# An antibody Fv against a Sinorhizobium TetR family regulator

A phenylalanine projects from one of the target's helices, offering its aromatic ring to a binder, with aliphatic side chains, charged residues and stretches of loop nearby. The target is a TetR family transcriptional regulator from the Sinorhizobium/Ensifer group, and the sequence used here may be just one domain of it.

Target: MLRHYEQANTILPDGIKLLDEVFTEILTDKGLPRDCEAAARIATALFSIYLSGVRERDRLRQMVEVG

Starting antibody Fv: VH: EVQLVESGGGLVQPGGSLRLSCAASGFDLKYYDIHWVRQAPGKGLEWVASILPVFALKSYADSVKGRFTISADTSKNTAYLQMNSLRAEDTAVYYCARAQFEQESDGSLSQYIDYWGQGTLVTVSS VL: DIQMTQSPSSLSASVGDRVTITCRASQSISYSLAWYQQKPGKAPKLLIYSDSTLQSGVPSRFSGSRSGTDFTLTISSLQPEDFATYYCQQSGSSIGTLTFGQGTKVEIK

Predicted complex (target, then binder):
């Protein structure tokens, strides 16, 4: 089988900290507590968008809000 | 130095409850996936639950869903496992563990555990 | 979910032997695999992650490889301190889930 194409990118801790910053802004704007179900859905969406290759703060926020 | 220290184990009757603690030091628990993995006497490793505290993202093994609740207090750098409706088959050493994330080239996510605590024994017996 | 089948469940070997332990994933998915060593009364210890990368401080006699859904841990020349139980582990399909093999106990012959 072919080699794993490229070394997998490590997410922690830099990627998680970026996601936390975006997550915090969204929750603040919506008045949501961090441990509610709606917050969990936002966090899951942010993770998915990040994994799709989006690494910039403003784009992450924009794409979560469209979805 | 990264350390994870479990506490709260003990002897409990079937149907009882216990709360396990996992005190982390040497890293900010908020940003890492924290797992509970148990091992019954003479048996293999069984994954139980996980939390990514920064997002409160939680997952549970089918065998414990509805009975166990994982949580974290990031101000204390501590994770918890609330175990309710305990059964004899829950008897095990419970390990707290820190995982690293790796993104695969196809976008999927892999994890491996880089640090384990020494474990705390839970015995469910009459 | 992904299931991991380790083989053998136990083996007996002598110091200096080459030892091979296999894990098979139930699905053809390119999740990375980790290997752990556990001695009696102790917590597990990470040996290998990303299929073949040695954790810091692990002796070079340990190696890991992958062929499709088959993963192999090899100890090139078994040492007295290597008598232990070995576990493989992959991630599950959901974020945060893990799956362990049932373990392979390596005993002195």
């Amino acid at each position: 089988m072919l080699r794993h194409y490229e070394q997998a990118n490590t997410i922690l801790p830099d990627g998680i900290k970026l996601l936390d910053e975006v997550f915090t802004e969204i929750l603040t704007d919506k008045g949501l507590p961090r441990d509610c179900e709606a917050a969990a859905r936002i966090a899951t969406a942010l993770f998915s968008i990040y994994l799709s290759g989006v690494r910039e703060r403003d784009r992450l926020r924009q794409m979560v809000e469209v979805g | 130095e990264v350390q994870l220290v479990e506490s709260g184990g003990g002897l409990v009757q079937p149907g009882g409850s216990l709360r396990l603690s996992c005190a982390a030091s040497g890293f900010d628990l908020k940003y890492y996936d924290i797992h509970w993995v148990r091992q019954a006497p003479g048996k293999g490793l069984e994954w139980v639950a996980s939390i990514l505290p920064v997002f409160a993202l939680k997952s549970y093994a089918d065998s414990v869903k509805g009975r166990f609740t994982i949580s974290a207090d990031t101000s204390k750098n501590t994770a918890y496992l609330q175990m309710n409706s305990l059964r004899a088959e829950d008897t095990a050493v419970y390990y707290c563990a820190r995982a690293q994330f790796e993104q695969e080239s196809d976008g999927s996510l892999s994890q491996y555990i880089d640090y384990w605590g020494q474990g705390t024994l839970v015995t469910v017996s009459s | 979910d992904i299931q991991m089948t380790q083989s053998p469940s136990s083996l007996s070997a002598s110091v200096g032997d080459r030892v091979t332990i296999t894990c098979r994933a139930s699905q053809s998915i390119s999740y990375s695999l980790a290997w752990y060593q556990q001695k009696p009364g102790k917590a597990p210890k990470l040996l290998i992650y990303s299929d073949s990368t040695l954790q810091s401080g692990v002796p070079s006699r340990f190696s890991g490889s992958r062929s499709g859904t088959d993963f192999t841990l090899t100890i090139s020349s078994l040492q007295p301190e290597d008598f232990a139980t070995y576990y493989c582990q992959q991630s599950g399909s959901s974020i945060g889930t893990l799956t362990f093999g049932q373990g392979t106990k390596v005993e002195i012959k």

All structures and outcomes below are computer predictions, and none has been checked by experiment. Numbering is sequential along each chain, and antibody residues are labelled heavy or light.

That phenylalanine is target Phe47. In the starting design, heavy Leu52, Phe55 and Leu57 of CDR2 gather against it. Heavy CDR1 lies over target Ile16, Lys17 and Asp20, while heavy CDR3 runs between the loop at target Asn9 and the helix carrying target Leu51. Each mutant is made from the running best, initially this design, and compared with it.

## Heavy CDR3 and target Leu51

Mutant 1 carries heavy G107S, replacing a glycine that only grazes target Leu51. It is expected to bind about as well as the starting design, which remains the running best. The serine finds no lasting partner on the target, so its hydroxyl seems to add nothing in this setting.

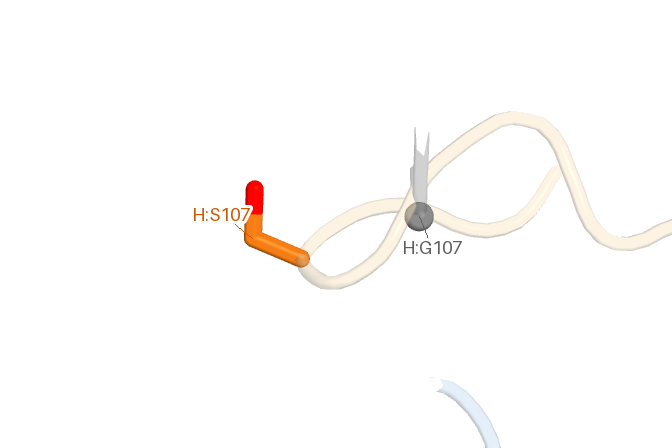
Heavy G107S is shown with the old binder laid onto the new pose, the old side chain in gray and the new in orange; target residues would be blue, but none is close enough to draw. In every panel, a dashed line is a polar contact in that particular model; the text counts only contacts that most of the models share.

Mutant 2 combines heavy K58R, E102I, Q103N and S105G. Heavy Lys58 has no regular contact, while heavy Glu102 and Ser105 brush target Asn9 and Glu6, respectively. Heavy Gln103 is well connected: it pairs backbone to backbone with target Asn9, rests against target Leu51, and hydrogen-bonds to the Leu51 backbone and to target Arg55.

This mutant is expected to be a stronger binder and becomes the running best. Heavy Ile102 now lies against target Asn9. The shorter heavy Asn103 keeps the backbone pairing and fits against target Ile11 and Leu51, though without the other hydrogen bonds. Heavy Arg58 and Gly105 stay clear of the target. Closer packing along the target loop may explain the gain, but no single substitution can be credited.

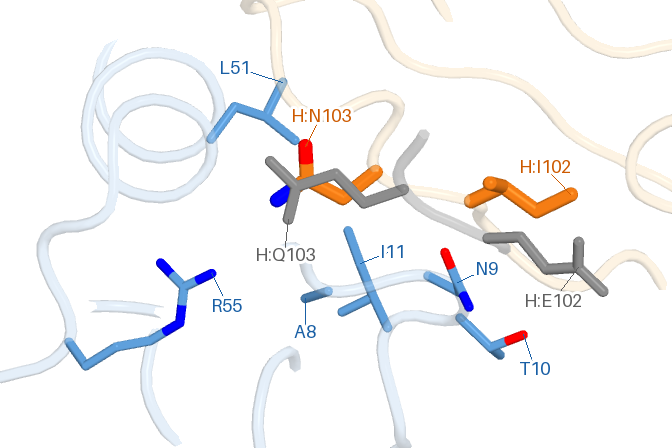
Heavy Q103N and E102I are shown with target Asn9, Thr10, Ile11, Leu51 and Arg55.

## Heavy CDR2 and the charged patch

Mutant 3 introduces heavy V54E and A56R. The valine sits against target Asp20 and hydrogen-bonds through the backbone to target Arg34, and the alanine lightly touches target Asp35.

The result is expected to be a much weaker binder and is dropped. The pose shifts, heavy Glu54 ends up against target Ile16, and heavy Arg56 lies near target Arg34. Some contacts form elsewhere, but heavy Asn103 loses its pairing with target Asn9. Repulsion is a likely cause, since an acid is placed by Asp20 and a base by Arg34. On a patch of mixed charge, a new charge can easily meet its own kind.

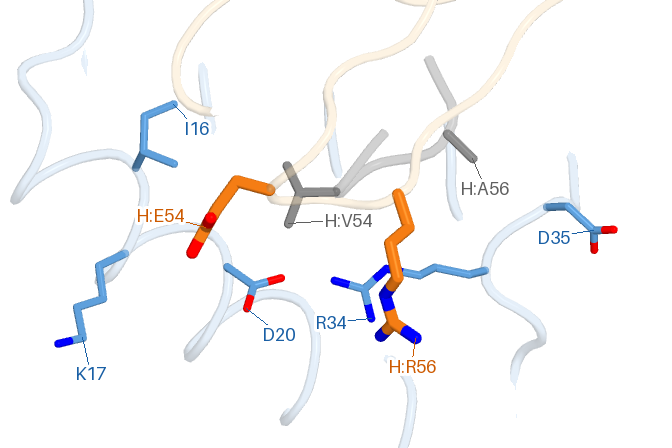
Heavy V54E and A56R are shown with target Ile16, Asp20, Arg34 and Asp35.

## Heavy CDR3 along the target's N-terminal region

Mutant 4 pairs heavy G105I with light Y31S, at positions where neither old residue holds a contact with the target. It is expected to be a stronger binder, and both substitutions enter the running best. Heavy Ile105 reaches target Gln7, and heavy Asn103 gains hydrogen bonds to target Arg55 and the backbone of target Leu51. Replacing a flexible glycine with a branched residue may steady the loop, although light Ser31 could also contribute without touching the target.

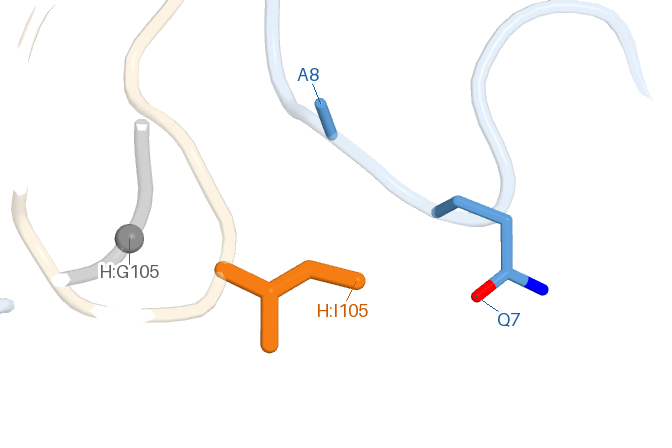
Heavy G105I is shown with target Gln7 and Ala8.

Mutant 5 makes the heavy substitutions L57Y, N103F, I105Q and Y112K. Heavy Leu57 skims target Ala40 and Thr44, and heavy Tyr112 skims target Thr10. Heavy Asn103 and Ile105 make the contacts just described.

A much weaker binder is expected, so the running best stands. Heavy Tyr57 meets target Ala40, heavy Lys112 still skims target Thr10, and heavy Gln105 lets go of target Gln7. Heavy Phe103 preserves the backbone pairing and nonpolar contacts, but its ring cannot hydrogen-bond to target Arg55 or the Leu51 backbone. That loss plausibly matters, though the other substitutions may share the blame.

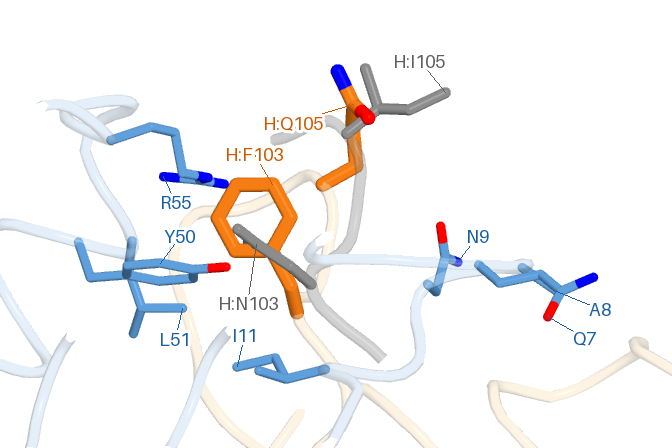
Heavy N103F and I105Q are shown with target Gln7, Asn9, Ile11, Leu51 and Arg55.

## Light CDR3 and target Phe47

Mutant 6 has light I95F alone, replacing an isoleucine that rests on target Phe47. It is expected to be a weaker binder and is set aside. The new ring makes only glancing contact with Phe47, and heavy Asn103 loses its bond to target Arg55. In these surroundings the larger side chain apparently fits less well; two neighboring rings do not guarantee good packing.

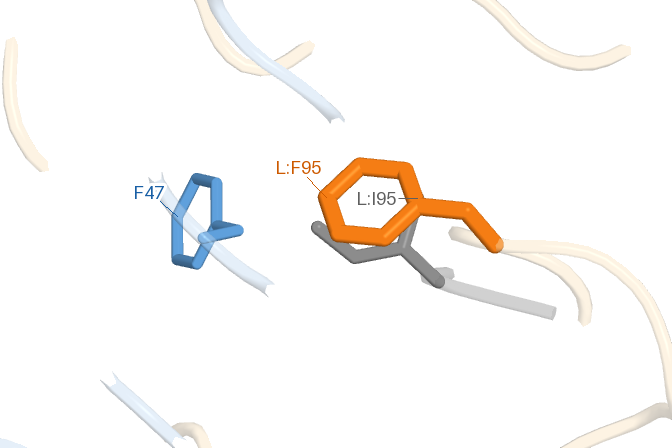
Light I95F is shown with target Phe47.

## Heavy CDR1 and CDR3 around target Pro13

Mutant 7 brings together heavy Y32F, I102L, N103I and I105L. Heavy Tyr32 lies against target Pro13, and heavy Ile102 brushes target Ala8, Asn9 and Thr10. Heavy Asn103 links target Asn9, Ile11, Leu51 and Arg55, while heavy Ile105 meets target Gln7.

This combination is expected to be a weaker binder and is not kept. Heavy Phe32, Leu102 and Leu105 all lose touch with the target, and heavy Phe101 leaves target Ile16. Heavy Ile103 still contacts target Ile11 and Leu51 but makes no hydrogen bonds to the target. Nonpolar character alone thus seems insufficient here, where shape and polar partners also count.

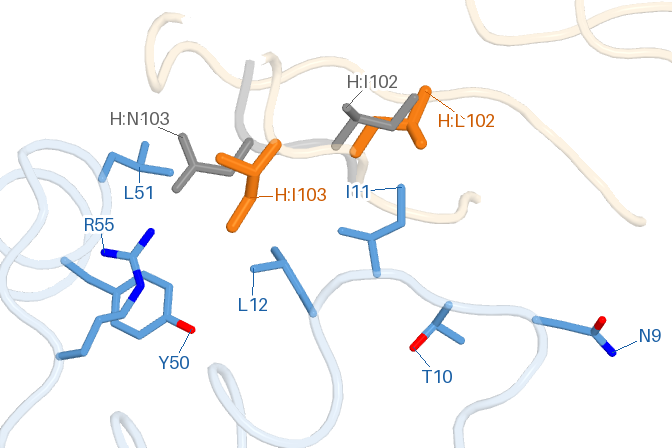
Heavy N103I and I102L are shown with target Asn9, Thr10, Ile11, Leu51 and Arg55.

Mutant 8 changes only the tyrosine against target Pro13, through heavy Y32H. Predicted binding is essentially unchanged, and the running best keeps its tyrosine. The histidine has just a slight contact with Pro13, and the salt bridge from heavy Lys30 to target Asp20 disappears. Neither interaction appears to be decisive.

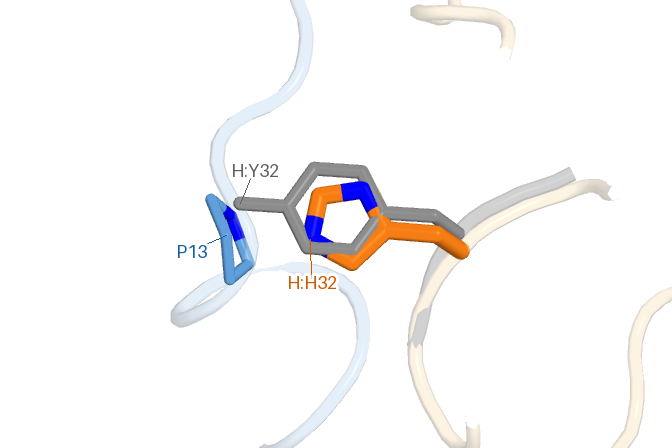
Heavy Y32H is shown with target Pro13.

## Heavy Phe55 and the surface between target helices

Mutant 9 carries heavy F55Y and N103Y. The phenylalanine nestles among target Leu19, Asp20, Phe23 and Ala43, and the asparagine hydrogen-bonds to target Asn9, Leu51 and Arg55.

The mutant is expected to be a much weaker binder and is discarded. Its position on the target is too uncertain for contacts to be read. A hydroxyl may be hard to accommodate in the largely nonpolar recess around heavy position 55, but the bulky ring at heavy position 103 could equally be responsible.

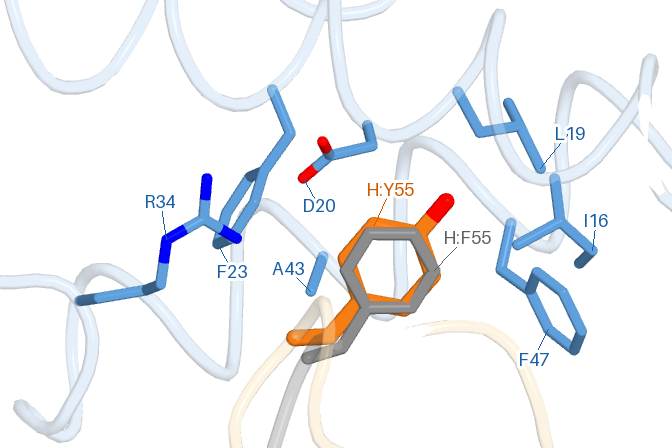
Heavy F55Y is shown with target Leu19, Asp20, Phe23, Ala43 and Phe47.

Mutant 10 combines heavy F55S, I102T and I105L, replacing that same phenylalanine and the isoleucines beside target Asn9 and Gln7. It too is expected to be a much weaker binder, leaving the running best in place. Again the model cannot place the antibody reliably. Serine would leave the recess mostly empty, so both Phe55 mutants are consistent with a need for a large nonpolar group, though neither tests that position alone.

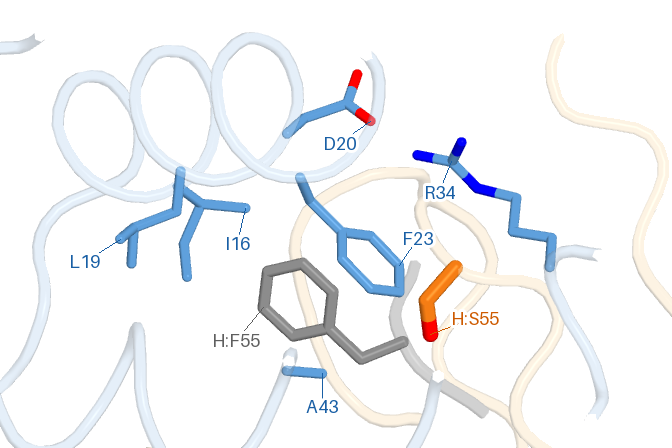
Heavy F55S is shown with target Leu19, Asp20, Phe23 and Ala43.

## The rim around target Asp35, Phe47 and Leu51

Mutant 11 applies heavy G107Y to the glycine that grazes target Leu51. It is expected to be neither a stronger nor a weaker binder, and the glycine stays. The tyrosine spreads over target Leu51 and Ser52, so there is room for it, but the added contact brings no evident benefit.

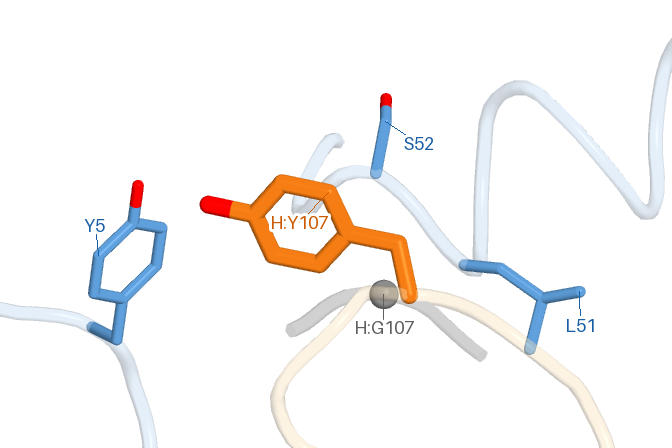
Heavy G107Y is shown with target Tyr5, Leu51 and Ser52.

Mutant 12 joins heavy A56P to light L33V and I95F. In the running best, heavy Ala56 and light Leu33 have no persistent target contact, and light Ile95 rests on target Phe47.

Here a stronger binder is expected, and all three substitutions are carried forward. Heavy Pro56 settles against target Asp35, while heavy Phe55 trades its contact with target Asp20 for a backbone hydrogen bond to target Arg34. Light Val33 stays away from the target, and light Phe95 now sits firmly against target Phe47. Proline may hold heavy CDR2 in a useful shape. Since light I95F was unfavorable alone, either its companions improve its fit or they outweigh its cost.

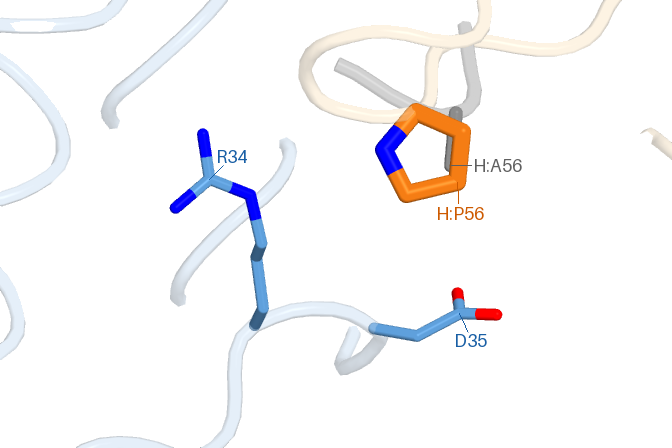
Heavy A56P is shown with target Arg34 and Asp35.

Mutant 13 carries heavy N103Q and G107Y with light F95I. The old residues are, in turn, the asparagine bonded to target Asn9, Leu51 and Arg55, the glycine beside target Leu51, and the ring on target Phe47.

It is expected to be a weaker binder and goes no further. Heavy Gln103 keeps the hydrogen bonds but loses target Ile11, heavy Tyr107 only brushes target Leu51 and Gly53, and light Ile95 still meets target Phe47. Elsewhere, heavy Leu52 parts from target Phe47 and heavy Phe101 from target Ile16. The nonpolar center of the interface seems to loosen.

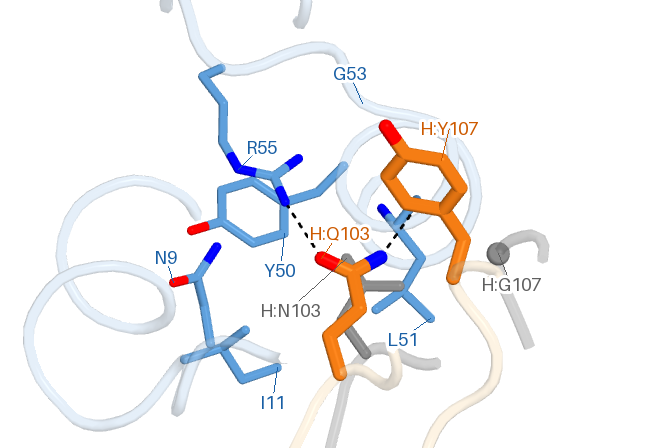
Heavy N103Q and G107Y are shown with target Asn9, Ile11, Leu51, Gly53 and Arg55.

Mutant 14 returns to heavy G107S alone, with the glycine still grazing target Leu51. This time the design is expected to be a stronger binder, and it becomes the running best. The serine hydrogen-bonds to the backbone of target Leu51. Because the same substitution made no such bond in mutant 1, the intervening changes have probably brought it into position.

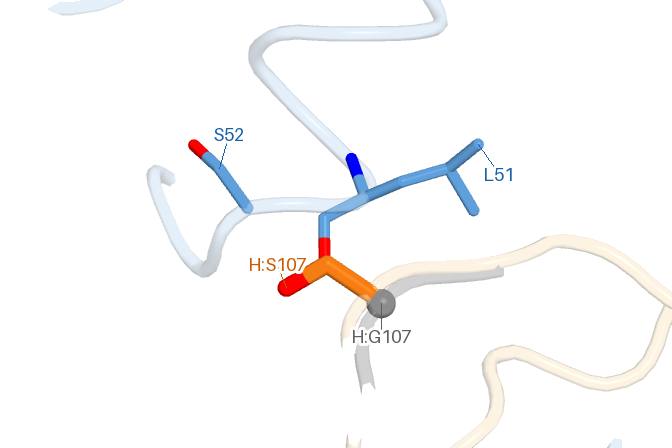
Heavy G107S is shown with target Leu51 and Ser52.

Mutant 15 combines heavy N103Q and S107G with light S93Y. Heavy Asn103 holds its usual partners, heavy Ser107 bonds to the target Leu51 backbone, and light Ser93 is out of contact.

It is expected to be a much weaker binder and is not adopted. Heavy Gln103 reproduces the asparagine's contacts, and light Tyr93 finds none. Heavy Gly107 gives up the hydrogen bond, and heavy Phe101 again leaves target Ile16. These losses probably contribute, but they do not fully explain so large a drop.

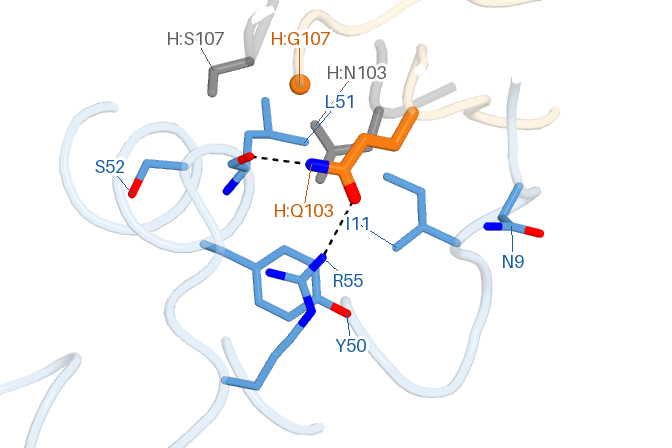
Heavy N103Q and S107G are shown with target Asn9, Ile11, Leu51 and Arg55.

## What this target wants from a binder

Mutant 14 is the overall best and is expected to be a much stronger binder than the starting design, with a confidently modelled interface. It carries heavy A56P, K58R, E102I, Q103N, S105I and G107S, and light Y31S, L33V and I95F.

Final Fv: VH: EVQLVESGGGLVQPGGSLRLSCAASGFDLKYYDIHWVRQAPGKGLEWVASILPVFPLRSYADSVKGRFTISADTSKNTAYLQMNSLRAEDTAVYYCARAQFINEIDSSLSQYIDYWGQGTLVTVSS VL: DIQMTQSPSSLSASVGDRVTITCRASQSISSSVAWYQQKPGKAPKLLIYSDSTLQSGVPSRFSGSRSGTDFTLTISSLQPEDFATYYCQQSGSSFGTLTFGQGTKVEIK

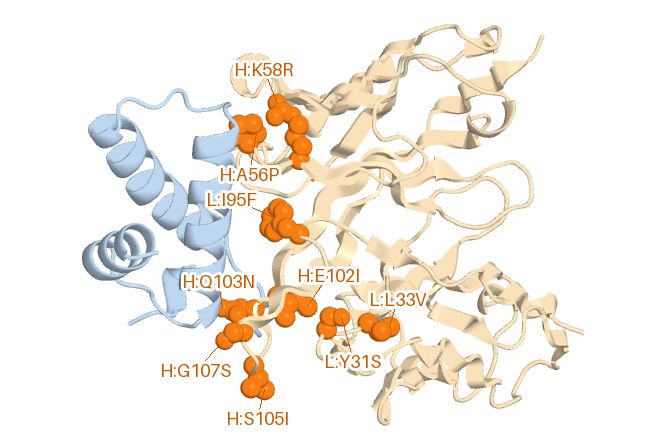
The final complex is shown with the target in pale blue, the binder in pale orange, and side chains that differ from the start as orange spheres.

The predictions favor a nonpolar center. Heavy Leu52, Phe101 and Leu109 and light Phe95 surround target Phe47, and heavy Phe55 covers target Leu19, Phe23 and Ala43. Heavy Phe101 also reaches target Ile11 and Ile16, and its Ile16 contact is lost in several mutants predicted to be weaker.

Around target Leu51, they favor compact polar side chains. Heavy Asn103 ties together target Asn9, Leu51 and Arg55, and heavy Ser107 adds a bond to the Leu51 backbone once the surroundings allow it. At the charged patch, they favor uncharged heavy Val54 and Pro56, with backbone hydrogen bonds to target Arg34 and a salt bridge from heavy Arg58 to target Asp35.

The predictions discourage placing like charges beside target Asp20 and Arg34, making heavy position 55 polar, and putting aromatic or purely nonpolar side chains at heavy position 103, though each was tried only alongside other substitutions. At heavy position 107 and light position 95, the preferred side chain appears to depend on the rest of the design.